# Fitting an antibody Fv to a polyketide cyclase

How does an antibody cover a patch of nonpolar side chains while accommodating the charged and polar groups beside it? This site on a polyketide cyclase from Mycobacteriales mixes leucine, valine and aromatic rings with arginines, acids and glutamines, spread over helix, strands and loops. Every structure below is computed, and every effect on binding is a prediction rather than a measurement.

Target sequence: MTGPARSAREVVELYNLVVWNECNLELAGELLADNVIRHEVGATHTLTNAQAVQRVADVWRLFDSLHLALRVVIAGQDGEHVAIVYDSTMTTGDGQQTNVASIEVFRVVAGRITEVWNCGYQQGVWN

Starting Fv: VH: QVQLVQSGAEVKKPGASVKVSCKAFGYSFVMNLIHWVRQAPGQGLEWVGWIEGLSGKTNYAQKFQGRVTMTRDTSISTAYMELSRLRSDDTAVYYCARSHFFELGSIIWGQGTMVTVSS VL: DIQMTQSPSSVSASVGDRVTIACRASESSNLGVNWYQQRPGKAPQLLIYANSILKSGVPSRFSGSGSGTDFTLTINSLQPEDFATYYCQQDGLDQWTFGGGTKLEIK

Computed backbone of the complex, before any changes:
């Protein structure tokens, strides 16, 4: 396999900073594998590419804007795992805001996200 | 630990309106959809619509467009469903149900509110 | 929009039996299919979400399977407390769509 144009870190950064922040669904389709496994505590969910792309679209239907900031990015030496610490600000049409904060680990294989681990979402920002 | 507690039973005449409340305990109202689902006696479940807790955005089933209004008061973590121009076939138990839209499997239900429409 | 066809509408079974309930969606959805148990006079309770994921605290004799548009709920080794009505539901932001229900009665 020829090396991908994008590192695992670059894939995860684009997924969070461009797909999520710009609702870029075409890029979402490129960066997500054919099936994406979401690991939550006590459960796993396998989404098709289309389902994973639609998840981004669905969140953007609920808010007028969304801005995700990456606070920490750690790329594993295996070239496949990337951990992020992030928060996101969502704004409604009347100017109200809320924040969600989380930590996620991504697995990237051949330039595409194949798995995500998340332990839940908390309201607020990292201090 | 999350609970949804609904207002008590209502008896209404045809042509009146009813407003059912759904108060959330133990969770932030933010990041939640509050769905309303009704069940006529002996019948199945019928989705009425949802309201998003922070924004107040709503989405109603086509059948209820023009008759239903969903609102919320974030200061007391309470959602409301008002149904107008009541008819006898609106007699049902009305449930609220909550989902957190980032968390699959997060659906919980209120205890239901019986609304009886009779002459 | 999306329709959910659930069958059978009722089933009579004995304790210890294996029961299978089917649900067909007119279209697939992003969030999948949920299954609920409803006892008389009570609110529905979530059993299974995302087609096959067992809700915490639900006994392992319940299982869900399926993908796309065809889904099943299976109860292995039916217990007395399982006599209730069961609903499938397609999850989504555009709408929730429930199947017509399956009443499970003791023989």
């Amino acid at each position: 396999m020829t090396g991908p144009a994008r590192s695992a870190r670059e894939v995860v950064e684009l997924y969070n900073l461009v797909v999520w922040n710009e609702c870029n669904l075409e890029l979402a389709g490129e960066l997500l594998a054919d099936n994406v496994i979401r690991h939550e505590v006590g459960a796993t969910h396998t989404l098709t590419n289309a389902q994973a792309v639609q998840r981004v679209a669905d969140v953007w239907r609920l808010f007028d804007s969304l801005h995700l900031a990456l606070r920490v990015v750690i790329a594993g030496q295996d070239g496949e795992h990337v951990a992020i610490v992030y928060d996101s600000t969502m704004t409604t049409g009347d100017g109200q805001q809320t924040n969600v904060a989380s930590i996620e680990v991504f697995r990237v294989v051949a330039g595409r996200i194949t798995e995500v681990w998340n332990c839940g979402y908390q309201q607020g920002v990292w201090n | 630990q999350v609970q949804l507690v609904q207002s008590g039973a209502e008896v209404k005449k045809p042509g009146a309106s009813v407003k059912v409340s759904c108060k959330a305990f133990g969770y932030s109202f933010v990041m939640n959809l509050i769905h309303w689902v009704r069940q006529a006696p002996g019948q199945g479940l019928e989705w009425v619509g949802w309201i998003e807790g922070l924004s107040g955005k709503t989405n109603y089933a086509q059948k209820f467009q023009g008759r239903v209004t969903m609102t919320r008061d974030t200061s007391i973590s309470t959602a409301y469903m008002e149904l107008s121009r009541l008819r006898s076939d609106d007699t049902a138990v009305y449930y609220c149900a909550r989902s957190h839209f980032f968390e699959l499997g997060s659906i919980i239900w209120g205890q239901g509110t019986m609304v009886t429409v009779s002459s | 929009d999306i329709q959910m066809t659930q069958s059978p509408s009722s089933v009579s079974a004995s304790v210890g039996d294996r029961v299978t309930i089917a649900c067909r969606a007119s279209e697939s959805s992003n969030l999948g299919v949920n299954w609920y148990q409803q006892r008389p006079g009570k609110a529905p309770q979530l059993l299974i979400y995302a087609n096959s994921i067992l809700k915490s605290g639900v006994p392992s004799r319940f299982s869900g399977s399926g993908s796309g548009t065809d889904f099943t709920l299976t109860i292995n080794s039916l217990q007395p407390e399982d006599f209730a009505t069961y609903y499938c539901q397609q999850d989504g932001l555009d709408q929730w769509t429930f199947g017509g229900g399956t009443k499970l009665e003791i023989k």

Numbering runs sequentially along each chain. Binder residues are labelled VH or VL, and unlabelled residues belong to the target. Each candidate is made from the running best, initially the starting Fv, and compared with it.

1. VH Glu103Leu replaces an acid that only grazes Tyr121. The candidate is predicted to bind worse and is set aside. It cannot be placed reliably on the target, and the faint original contact does not explain the loss.

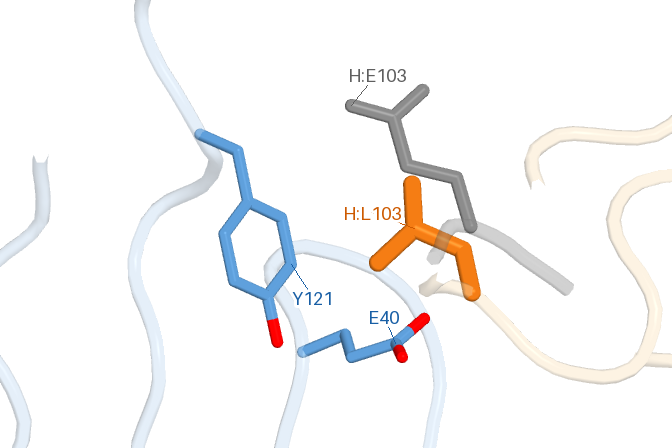
VH Glu103Leu, with the old side chain in gray, the new one in orange, and target Glu40 and Tyr121 in blue. Dashes in these pictures mark polar contacts in a single prediction; the discussion ignores those that don't recur across predictions.

2. VH Ser28Tyr puts a ring in place of a small side chain that hydrogen-bonds to Gln123. The edit is predicted to be harmless, but brings no gain and is not kept. The tyrosine rests against Gln123, so packing may compensate for the lost hydrogen bond.

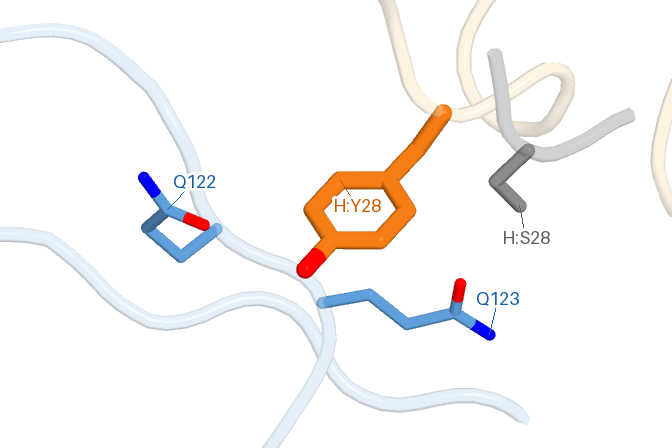
VH Ser28Tyr beside target Gln122 and Gln123.

3. VH Lys57Asn/VL Asn30Phe alters both chains. The lysine hydrogen-bonds to the Arg61 backbone, lies against Leu62 and forms a salt bridge with Asp64, while VL Asn30 touches Gln51 and Gln54. The modelled interface deteriorates sharply, and both edits are dropped. No dependable pose emerges. Losing the lysine's reach and charge is one plausible cause, and crowding by the new ring another.

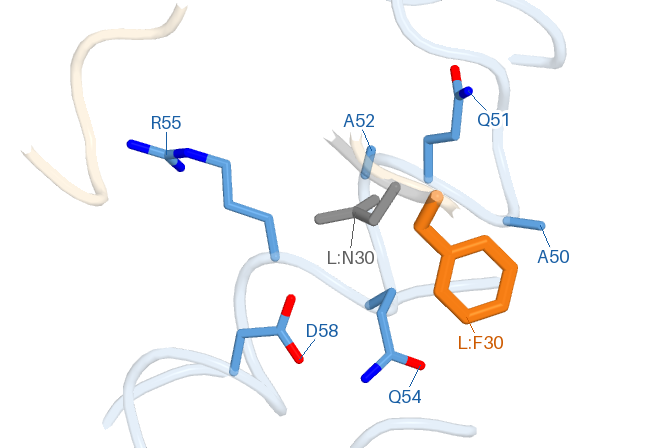
VL Asn30Phe with target residues including Gln51, Gln54 and Arg55.

4. VH Leu104Gln/VL Asn30Asp makes the residue against His45 polar and puts a charge beside Gln51 and Gln54. The pair is predicted to be harmful and is discarded. With the pose uncertain, lost nonpolar packing cannot be distinguished from a poorly tolerated charge.

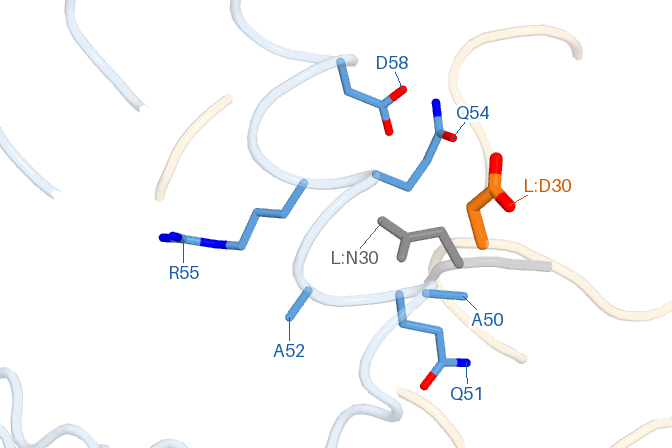
VL Asn30Asp near target Gln51, Gln54 and Asp58.

5. VH Trp50Val/VH Leu54Gln shrinks the side chain covering Leu62 and swaps an amide for the leucine lying across Thr92, Gln96 and Thr98. This candidate is predicted to bind far worse, so the running best stands. Its contacts cannot be assigned reliably, but both edits remove nonpolar surface, which probably matters here.

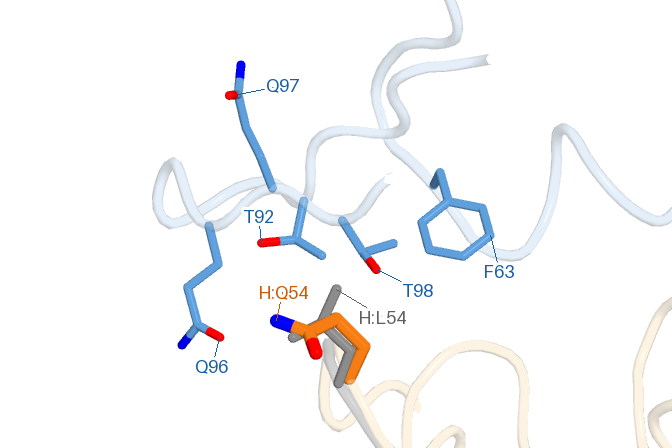
VH Leu54Gln, overlaid on the earlier design's pose, with target Thr92, Gln96 and Thr98.

6. VH Trp50Phe/VH Leu54Ser offers Leu62 a smaller aromatic ring and shortens the side chain over Thr92, Gln96 and Thr98. The combination is predicted to be very harmful and is rejected. Again no trustworthy pose results. Keeping a ring at VH position 50 is apparently insufficient when VH Leu54 turns polar, although neither candidate separates the two positions.

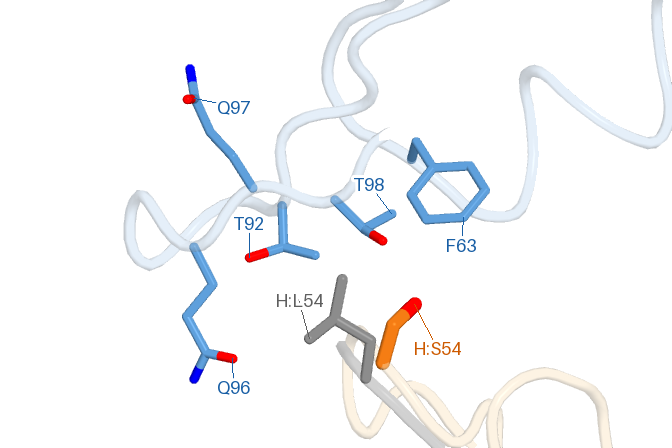
VH Leu54Ser, superimposed on the earlier design's pose, with target Phe63, Thr92 and Thr98.

7. VL Leu93Asp/VL Asp94Gln changes a leucine nestled against Asp58, Arg61 and Leu62, and an aspartate paired with Arg61. The modelled interface deteriorates greatly, and neither edit is retained. The placement is unresolved. Moving the acid one residue along may break the salt bridge, sacrifice packing and bring like charges together at Asp58.

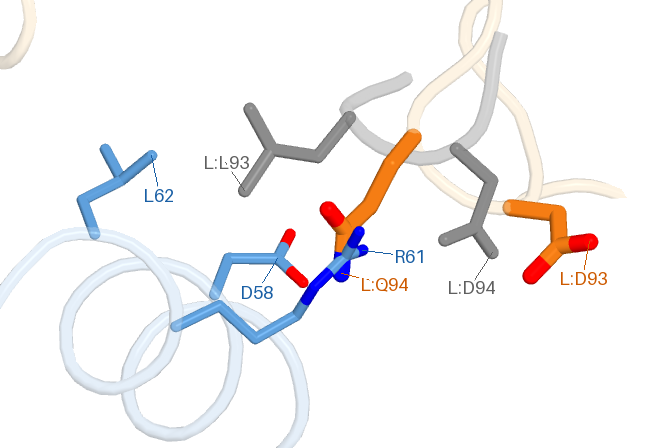
VL Leu93Asp/VL Asp94Gln on the earlier design's pose, with target Asp58, Arg61 and Leu62.

8. VH Lys57Met removes the charge from the long side chain that engages Arg61, Leu62 and Asp64. The candidate is predicted to bind worse, and lysine stays. Methionine still touches Leu62 but makes neither the hydrogen bond nor the salt bridge, suggesting that the lysine's charged tip contributes something packing cannot replace.

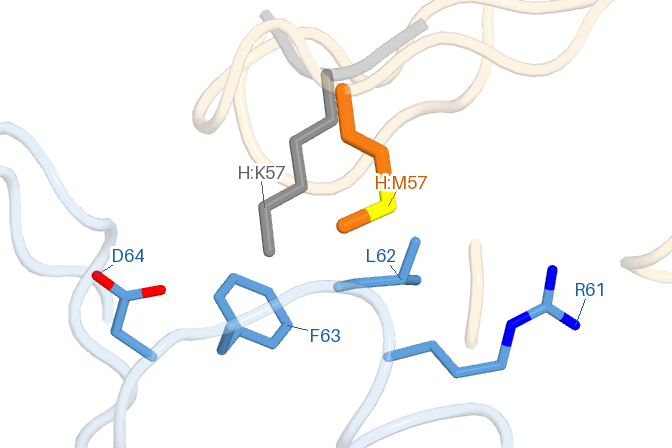
VH Lys57Met beside target Arg61, Leu62, Phe63 and Asp64.

9. VH Phe102Leu trades a ring lying against Val59 and Tyr121 for a smaller, branched side chain. The edit is predicted to be helpful, and this candidate becomes the running best. Leucine keeps the Tyr121 contact, and its backbone hydrogen-bonds to Arg55. Elsewhere, VH Val30 meets Gln123 and VH Glu52 meets Leu62, so reduced bulk may let the loops settle more closely.

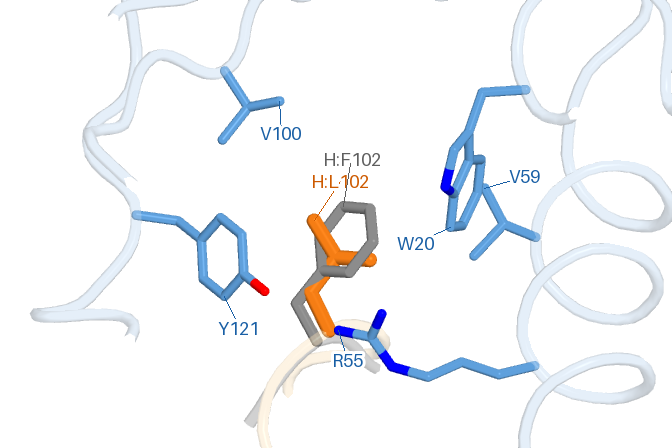
VH Phe102Leu among target Arg55, Val59, Val100 and Tyr121.

10. VH Glu52Asp/VH Leu102Phe shortens the acid resting on Leu62 and Phe63, and restores the ring where leucine contacts Arg55 and Tyr121. The modelled interface deteriorates, and the pair is dropped. Aspartate only brushes Leu62, and VH Phe101 loses contact with Val59. The restored phenylalanine touches Val59 and Tyr121 and retains the backbone bond to Arg55, so that bond does not require leucine. Poorer packing at either edited position could contribute.

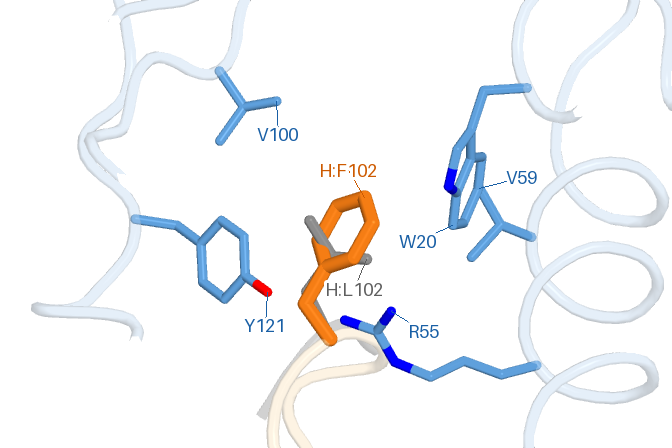
VH Leu102Phe among target Trp20, Arg55, Val59 and Tyr121.

11. VH His100Arg lengthens a residue in marginal contact with Tyr121. The candidate is predicted to bind about as well, and histidine is retained. Arginine stays equally peripheral, apparently finding no partner for its charge.

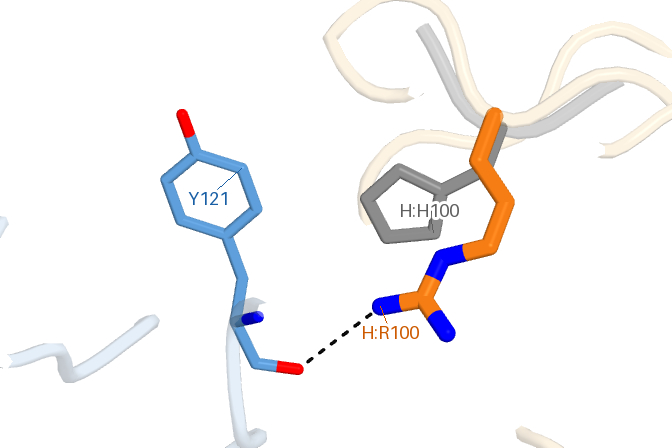
VH His100Arg next to target Tyr121.

12. VH Glu52Phe/VL Gly32Leu replaces the acid against Leu62 and Phe63 and adds a side chain where glycine makes no consistent contact. The modelled interface improves, and both edits join the running best. Phenylalanine covers the same target residues, while the new leucine reaches Gln51. A ring probably suits that nonpolar patch better than a carboxylate, which is costly to remove from water, but the leucine may also account for the gain.

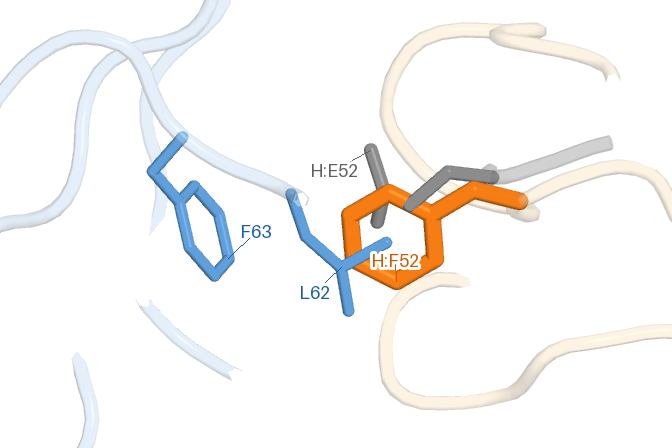
VH Glu52Phe with target Leu62 and Phe63.

13. VL Asp94Glu extends the acid paired with Arg61 by a methylene group. Predicted binding is essentially unchanged, so the edit is not adopted. The salt bridge persists, presumably because the flexible arginine accommodates either length.

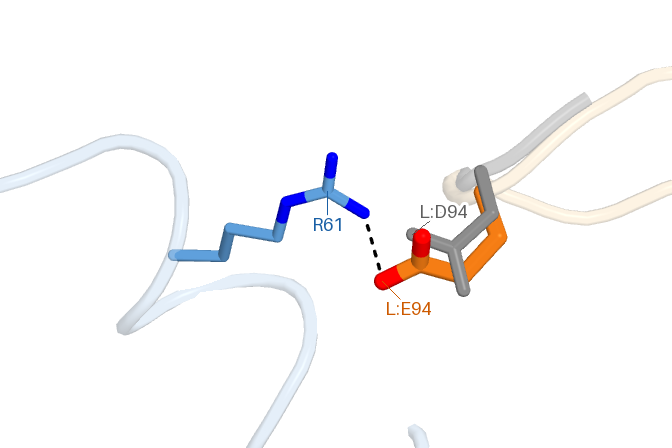
VL Asp94Glu beside target Arg61.

14. VL Tyr49Val/VL Asp94Glu combines that same extension at Arg61 with removal of a framework ring that skims Ala43 and His45. The pair is predicted to be harmless but no better, leaving the running best in place. Valine lightly touches His45 and the salt bridge survives, so the tyrosine seems dispensable in this setting.

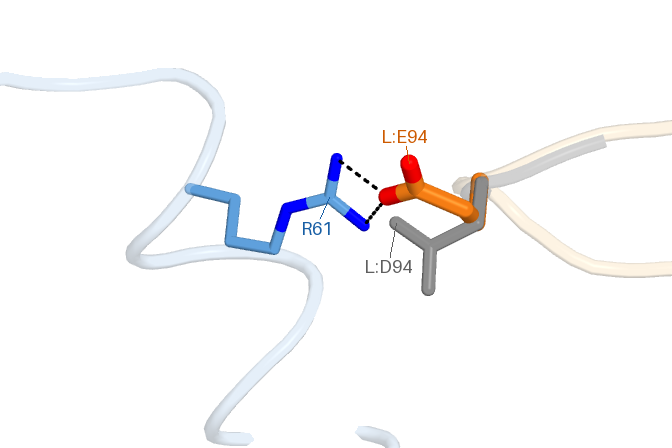
The VL Asp94Glu edit of this pair, with target Arg61.

15. VH Val30Asn/VL Ile53Ala changes a valine that now only brushes Gln123 and an isoleucine in glancing contact with Thr44 and Thr46. The candidate is predicted to bind far better and becomes the running best. Asparagine remains at the fringe of Gln123. VL Ala53 and VL Ala50 pack against His45, and VL Tyr49 hydrogen-bonds to Glu40, although VL Leu93 loses contact with Leu62. Trimming the isoleucine may let VL approach the target strands, but neither edit is tested alone.

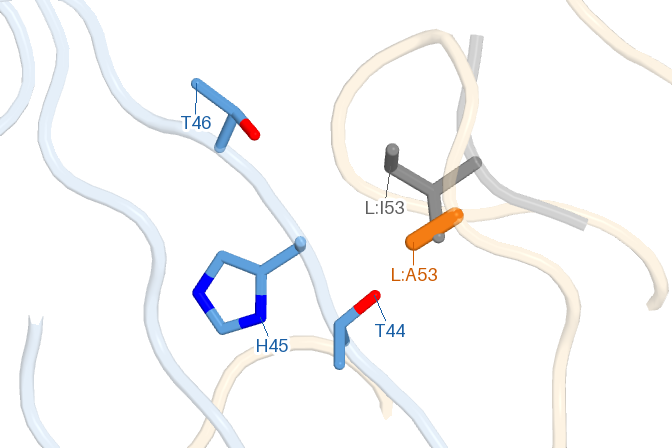
VL Ile53Ala alongside target Thr44, His45 and Thr46.

Candidate 15 is the best overall. It carries VH Val30Asn/VH Glu52Phe/VH Phe102Leu and VL Gly32Leu/VL Ile53Ala, has a confidently modelled interface, and is predicted to bind far better than the starting Fv.

Final Fv: VH: QVQLVQSGAEVKKPGASVKVSCKAFGYSFNMNLIHWVRQAPGQGLEWVGWIFGLSGKTNYAQKFQGRVTMTRDTSISTAYMELSRLRSDDTAVYYCARSHFLELGSIIWGQGTMVTVSS VL: DIQMTQSPSSVSASVGDRVTIACRASESSNLLVNWYQQRPGKAPQLLIYANSALKSGVPSRFSGSGSGTDFTLTINSLQPEDFATYYCQQDGLDQWTFGGGTKLEIK

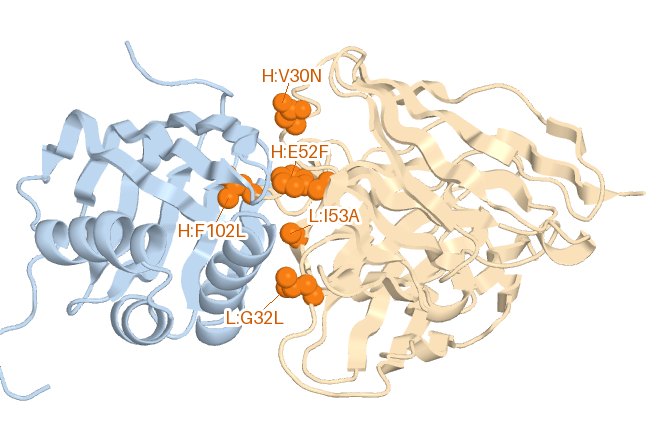
The final complex, with the target in pale blue, the binder in pale orange, and side chains that differ from the start as orange spheres.

The predictions favor a nonpolar centre, with VH Trp50, VH Phe52 and VH Phe101 covering the patch around Leu62 and Phe63. Nearby, VH Leu54 lies across Thr92 and Gln96 to Thr98, VH Leu104 meets His45, VL Leu32 reaches Leu47 and Gln51, and VL Leu93 rests on Asp58 and Arg61. More bulk is not always favored. Leucine outperforms phenylalanine at VH position 102, beside Val100 and Tyr121, and the best design has a small alanine at VL position 53, though that edit comes paired with another.

Around this centre, the predictions favor lysine at VH position 57, where it reaches the Arg61 backbone, and accept either acid at VL position 94 for the salt bridge to Arg61. They argue against neutralizing that lysine or replacing VH Glu103 with leucine. On the evidence of paired edits, they also disfavor shrinking VH Trp50 and putting polar side chains in place of VH Leu54, VH Leu104 or VL Leu93.